User: What is the target, and where is the site?

Target: LIIGYRIGARGRHAPAWTPERVFDDGSKTYIQFAPDLGTTEAPPLFVIGENKQAELVNYRVQGRYYVIDRLISVAELRLGSKKQEVVRIERQRDGRS

Starting binder: NNDRNSVLGRVVRAIAEGDADEVIDLLDSEENFREFLRDVRRAAEQGQIDQYVNLFQYALRRFGDRLQRVFDKHPDLFSELIRILRSQ

Co-folded model of the target and the binder:
């Protein structure tokens, strides 16, 4: 079983705050941001459920990581109001990117 | 009540969709703000408060002056919100 994550921006350019990597240990999910992200650039995380509706997920901010106490299939980091910057995160069970 | 029609649920959805006007409109009503507080208190009692703290800090950073003005109109309600968020 090969587990990986696809990280993709929705716009023409990836936001400066795009995570460097996403990984899990089978129980928790870790989203790793660049070390120079700064505290003002941390976007909220949403799980994308059925009908593409965004729902909150419980997560902790630990340095340059978001730590989630479960596995996530599809999530989005969303920053802004009218012209949102969005980064989508998808867990890949068969190793596809 | 944790349904998607609760004031808390509507605020979360508005923030997720970047609809700052809807957030302000929802919380500008004293009735809605009181309902919102009940929803937040319920979430805190269920151990589900950390996600809301993160979200509300984000909203303050992004919706800045407008959101603060709503809180300034309802200072007692805002103080209660802060108490709930810090009581975890």
């Amino acid at each position: 079983l090969i587990i990986g994550y696809r990280i993709g921006a929705r716009g023409r350019h990836a936001p400066a705050w795009t995570p460097e990597r996403v990984f899990d240990d089978g129980s928790k999910t870790y989203i790793q941001f660049a070390p120079d992200l700064g505290t003002t650039e941390a976007p909220p995380l949403f799980v994308i459920g059925e009908n593409k509706q965004a729902e909150l997920v419980n997560y902790r901010v630990q340095g340059r990581y978001y730590v989630i106490d479960r596995l996530i299939s599809v999530a989005e980091l969303r920053l802004g109001s009218k012209k949102q910057e969005v980064v989508r995160i998808e867990r890949q069970r068969d190793g596809r990117s | 009540n944790n349904d998607r029609n609760s004031v808390l649920g509507r605020v979360v959805r508005a923030i997720a969709e970047g609809d700052a006007d809807e957030v302000i409109d929802l919380l500008d009503s004293e009735e809605n703000f009181r309902e919102f507080l009940r929803d937040v208190r319920r979430a805190a009692e269920q151990g589900q408060i950390d996600q809301y703290v993160n979200l509300f800090q984000y909203a303050l950073r992004r919706f800045g002056d407008r959101l603060q003005r709503v809180f300034d109109k309802h200072p007692d309600l805002f103080s209660e919100l802060i108490r709930i968020l810090r009581s975890q």

Model: The target is a TrbG/VirB9 family P-type conjugative transfer protein from Pseudomonadota, possibly a single domain of it. The site combines strand residues, including Phe46, Leu56, Tyr66 and Arg78, with loops around Pro44, Tyr59 and Ser81. All structures and binding effects here are inferred by computation, not observed.

User: The first round changes the 88-residue minibinder with N54H. What happens?

Model: Predicted affinity rises. The starting design has no reliable placement on the target, but now His54, in binder helix 4, hydrogen bonds to the target's Tyr59 and Tyr66 and rests against both and Val61. A polar ring plausibly suits these tyrosines, offering both a flat surface and bonding partners for their hydroxyls. This becomes the incumbent, the best design so far, on which the next substitution is made.

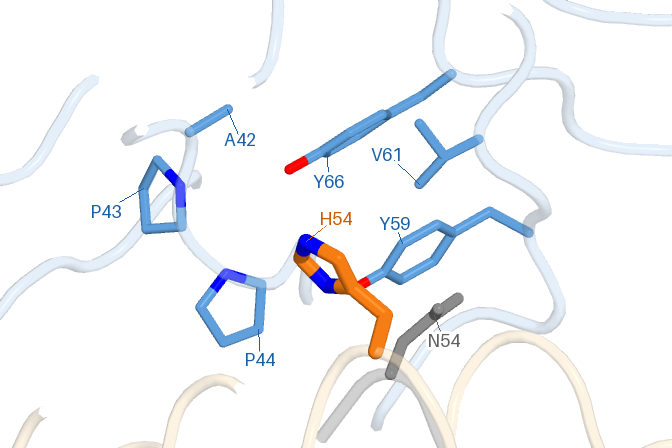
N54H, with the old side chain in gray, the new one in orange and target residues, including Tyr59, Val61 and Tyr66, in blue. Dashes in these pictures mark polar contacts in a single prediction; only those that persist from model to model count as bonds in the text.

User: What about E17Q, in helix 1?

Model: Predicted affinity increases sharply, and the substitution stays. Glu17 only grazed the target's Arg78 and Gln84, and Gln17 only grazes Gln53, so the gain may come from the accompanying shift of the binder. Its Ala16 now meets the target's Ala54, and its Asp50 touches Val61 and hydrogen bonds to that backbone. In exchange, binder Ala16, His54 and Leu55 lose contacts with Gln84, Val61 and Pro44, respectively.

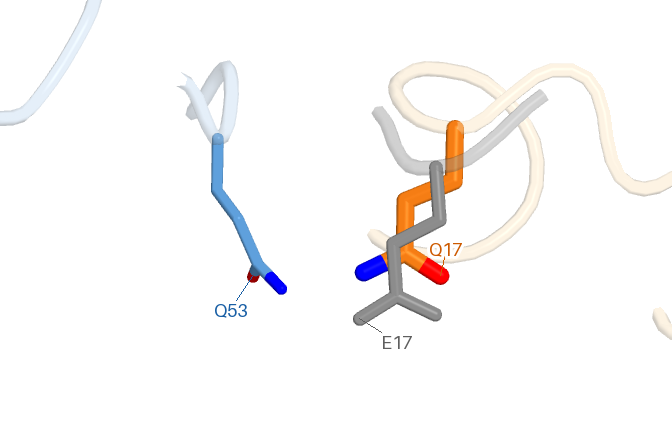
E17Q near the target's Gln53, with the old binder overlaid on the new pose.

User: And G18E, in the adjoining loop?

Model: It is predicted to bind much worse. Gly18 had no consistent target contact, and with glutamate the binder cannot be placed reliably. Lost contacts at this position do not explain that. The incumbent stands.

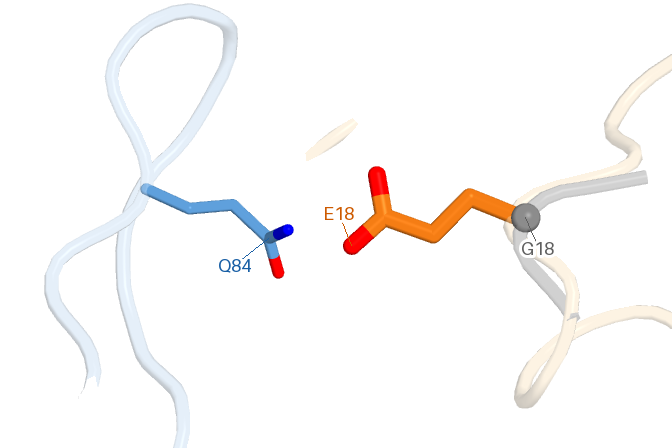
G18E overlaid on the earlier pose, near the target's Gln84.

User: How do R4H, L55D and Y58H fare together?

Model: Predicted affinity falls steeply, and no dependable pose remains. In the incumbent, loop residue Arg4 forms a salt bridge with the target's Glu55. On helix 4, Leu55 lies against the target's Phe46 and Leu56, while Tyr58 contacts Pro44, Arg78, Leu79 and Gln84, hydrogen bonding to the last. A charge on that greasy patch or a shorter ring could each be costly, but the three effects cannot be separated.

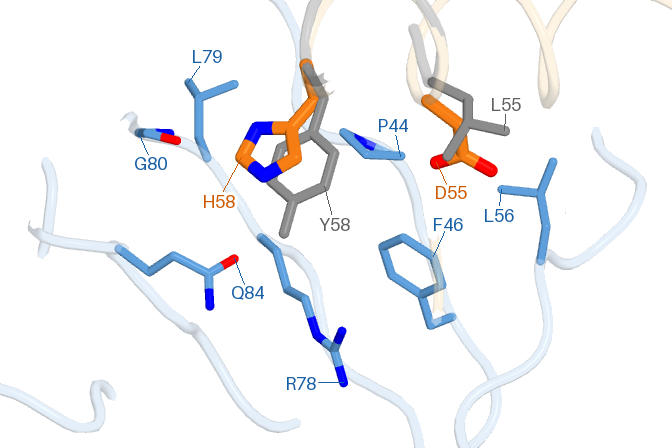
Y58H and L55D overlaid on the earlier pose, among target residues including Pro44, Phe46, Leu56 and Arg78.

User: What does A16L do in helix 1?

Model: It brings a large decrease in predicted affinity. Ala16 nestles against the target's Phe46 and Ala54, with its backbone hydrogen bonded to Arg78. Leucine touches Phe46 and Glu55 but loses Ala54 and that bond. Its bulk probably holds the helix too far out.

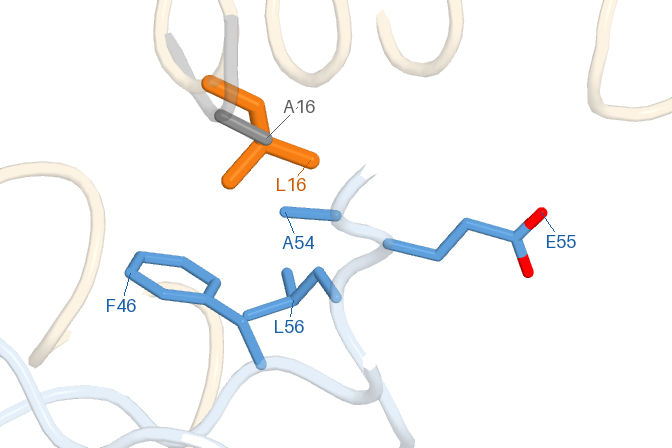
A16L beside the target's Phe46, Ala54, Glu55 and Leu56.

User: And R83A, in helix 6?

Model: The variant is predicted to bind far worse, though neither side chain makes steady contact with the target. The binder shifts: its Ala16, Gln51 and His54 gain hydrogen bonds to the target's Gln84, Tyr59 and Ala42, respectively, while Ala16 leaves Ala54 and Asp50 leaves Val61. This partly undoes the E17Q rearrangement, but the contacts do not reveal why.

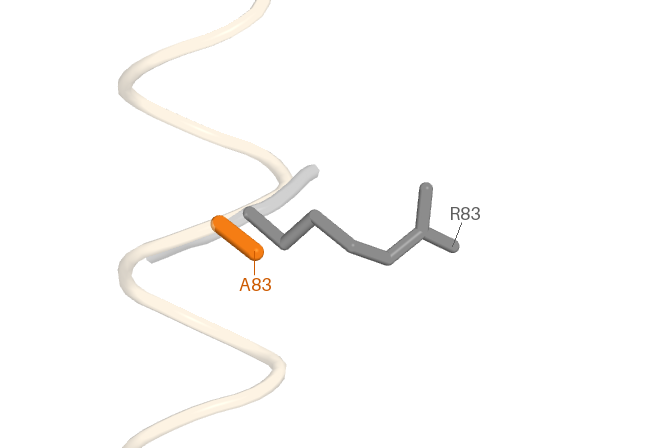
R83A, with the old binder overlaid on the new pose and no target residue near enough to draw.

User: What comes of R4K, A16R and Y52M?

Model: Predicted affinity falls a long way, leaving the binding position uncertain. Arg4 had paired with the target's Glu55, Ala16 had fitted against Phe46, and Tyr52, on helix 4, had leaned on Leu56. Lysine keeps the charge and methionine stays hydrophobic, so arginine crowding position 16 is a reasonable suspect, though this round does not isolate it.

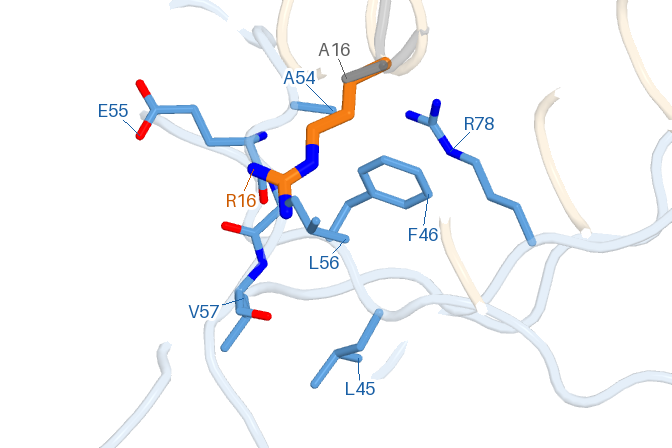
A16R overlaid on the earlier pose, near target residues including Phe46, Ala54 and Arg78.

User: How about R62N, on helix 4?

Model: Predicted affinity decreases. Arg62 hydrogen bonds to the backbone of the target's Ser81 and lies against Gln84. Asparagine bonds to the Gly80 backbone and to Gln84 instead, and binder Tyr58 loses touch with Leu79. Arginine's long, flexible reach may fit this loop better. The incumbent is still the design with N54H and E17Q.

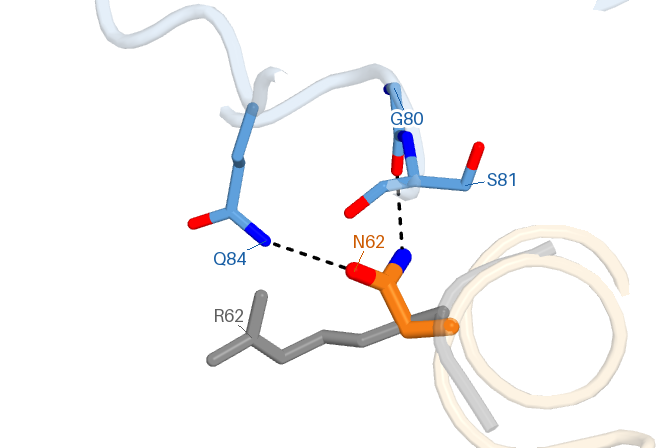
R62N beside the target's Gly80, Ser81 and Gln84.

User: What if G18E, D50A and L55A are combined?

Model: This design is predicted to bind better, and all three are carried forward. Glu18 now forms a salt bridge with the target's Arg78 and hydrogen bonds to Gln84. On helix 4, Asp50 had contacted the target's Arg60 and Val61, whereas Ala50 merely brushes Val61. Ala55 keeps Leu56 but gives up Phe46.

Binder Ala16 also gains the target's Glu55, and Gln17 settles against Gln53 and bonds to the Ala54 backbone, although Tyr58 lies less closely against Gln84. Since G18E alone lowers predicted affinity, its effect depends on context. Perhaps the smaller side chains let the binder settle where glutamate can reach Arg78.

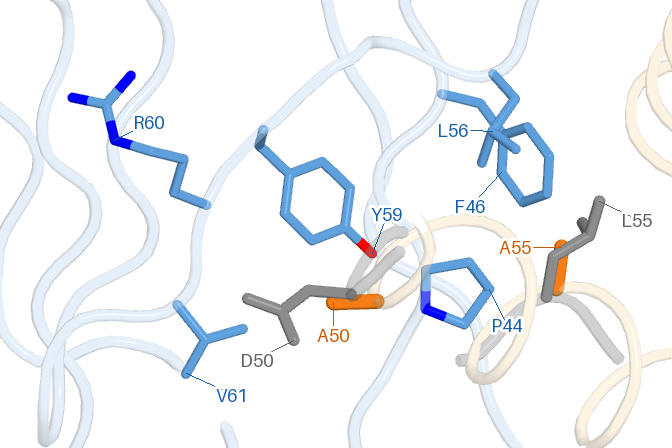
L55A and D50A near target residues including Phe46, Leu56, Arg60 and Val61.

User: What follows from A16V, Q51Y and Y52V?

Model: A large fall in predicted affinity, with no trustworthy pose. In the incumbent, Gln51 on helix 4 lies along the target's Leu56, Asn58 and Tyr59 and hydrogen bonds to Asn58. The set replaces that amide with a bulky ring, enlarges the snug Ala16 and shortens Tyr52 beside Leu56. Any of these could contribute.

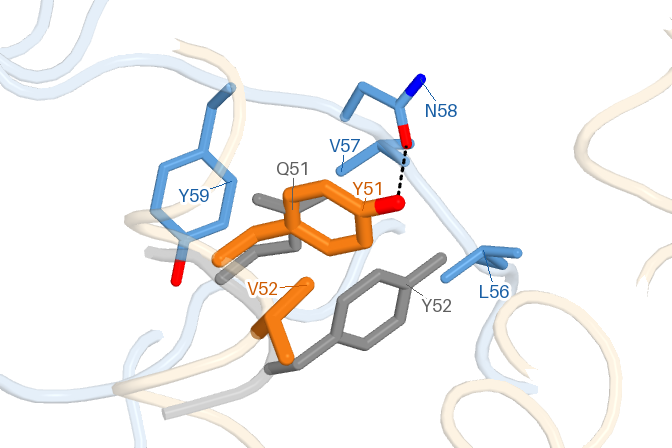
Q51Y and Y52V by the target's Leu56, Val57, Asn58 and Tyr59.

User: And R13I, Y52E and R61L?

Model: Together they are predicted to bind much worse, and the placement becomes unreliable. Arg13 in helix 1 had only skimmed the target's Ala54 and Glu55, but Arg61 in helix 4 had touched Ser81 and formed a salt bridge with Glu41. Leucine cannot make that bridge, and Glu52 would put a charge beside the target's hydrophobic Leu56. No single cause is established.

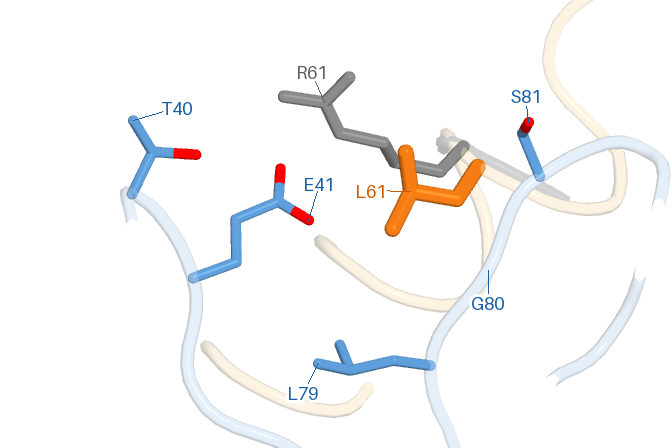
R61L overlaid on the earlier pose, near target residues including Glu41 and Ser81.

User: What does Q51T do by itself?

Model: Predicted affinity falls. Threonine still touches the target's Leu56, Asn58 and Tyr59, but glutamine's hydrogen bond to Asn58 is gone. The longer amide side chain likely matters for reaching that partner.

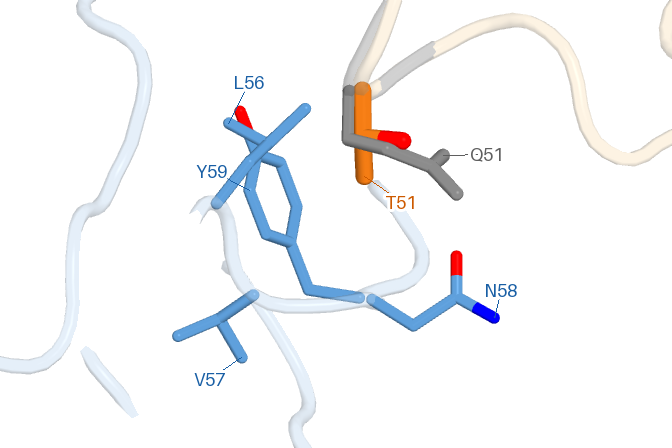
Q51T along the target's Leu56, Val57, Asn58 and Tyr59.

User: How do R13Y, Q17R and R62Y turn out?

Model: Predicted affinity decreases markedly. Tyr13 makes firmer contact with the target's Glu55 than arginine did. However, Arg17 only skirts Gln53 and Ala54, losing glutamine's backbone bond, and Tyr62 keeps Gln84 but loses Ser81. Those lost bonds may outweigh the gain, though the blame cannot be divided.

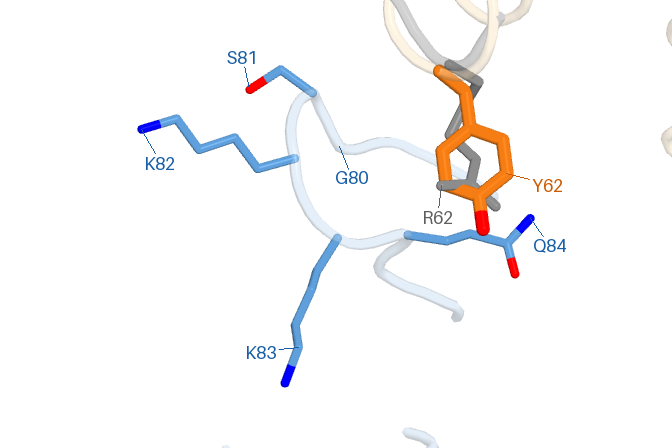
R62Y beside the target's loop from Gly80 to Lys83, and Gln84.

User: What about H54Q?

Model: It is predicted to bind worse. Glutamine preserves the hydrogen bonds to the target's Tyr59 and Tyr66, and still touches Ala42, Pro44 and Tyr59. It lacks histidine's close fit against Tyr66, however, and binder Gln51 loosens against Asn58. This suggests the ring's shape contributes beyond its hydrogen bonds.

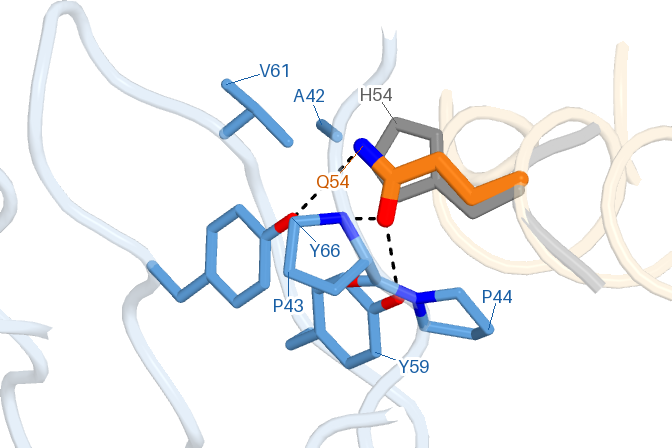
H54Q among target residues including Ala42, Pro44, Tyr59 and Tyr66.

User: And N5R, F71R and D76G together?

Model: Predicted affinity rises, making this the incumbent. The positions lie in a loop, helix 5 and helix 6, respectively, and none steadily contacts the target before or after. Binder Arg62 newly touches the target's Gly80, but that hardly explains the gain. The set makes the binder more positive and may alter its fold subtly; no one substitution can take the credit.

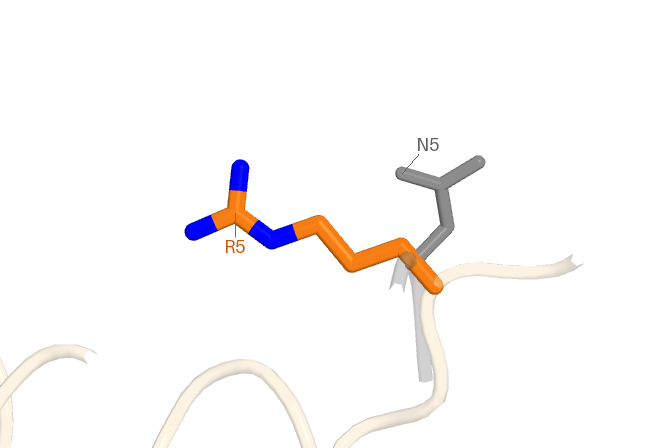
N5R, with no target residue near enough to draw.

User: What happens with A16G?

Model: Predicted affinity falls sharply. Glycine keeps the backbone bond to the target's Arg78 but loses alanine's contacts with Phe46, Ala54 and Glu55. Binder Tyr58 also parts from Leu79, and Arg62 from Gly80. Alongside A16L, this suggests a space sized for a methyl group. Glycine may also weaken the helix.

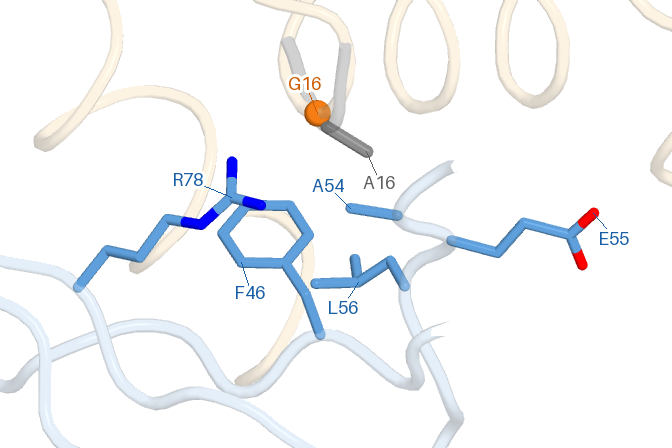
A16G near target residues including Phe46, Ala54, Glu55 and Arg78.

User: Which design is best overall?

Model: The one carrying N5R, E17Q, G18E, D50A, N54H, L55A, F71R and D76G. It is predicted to bind far better than the start, with a confidently modelled interface.

Final binder: NNDRRSVLGRVVRAIAQEDADEVIDLLDSEENFREFLRDVRRAAEQGQIAQYVHAFQYALRRFGDRLQRVRDKHPGLFSELIRILRSQ

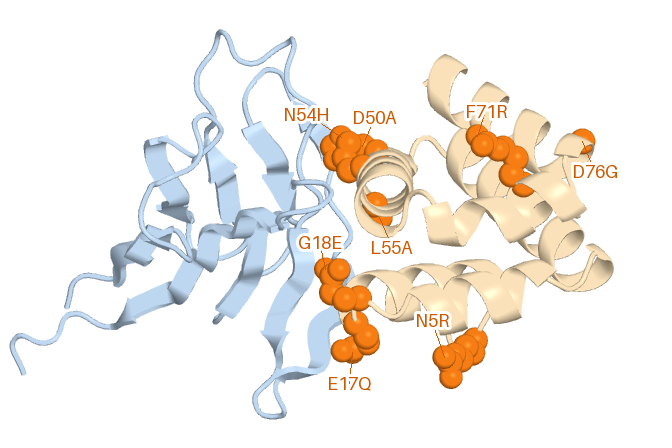
The final complex, with the target in pale blue, the binder in pale orange and side chains that differ from the start as orange spheres.

User: So what does this target want from a binder?

Model: The predictions favor an interface carried by helices 1 and 4. Single substitutions support a small alanine at binder position 16 against the target's Phe46, a neutral glutamine at 17 near Gln53, a glutamine at 51 reaching Asn58, a histidine ring at 54 against Tyr59 and Tyr66, and a long arginine at 62 bonding to the backbone around Ser81.

Less directly tested are binder Val12, Tyr52 and Ala55 covering the target's Leu56, Tyr58 lying against Pro44, Arg78 and Leu79, and Arg61 pairing with Glu41. Binder Glu18 pairs with Arg78, but is favored only in the company of Ala50 and Ala55.

The predictions argue against enlarging or removing the methyl at 16, shortening 51 or 62, and giving up the ring at 54. More tentatively, they disfavor acidic residues at 52 and 55. Positions away from the interface also need care, since replacing binder Arg83 with alanine sharply lowers predicted affinity.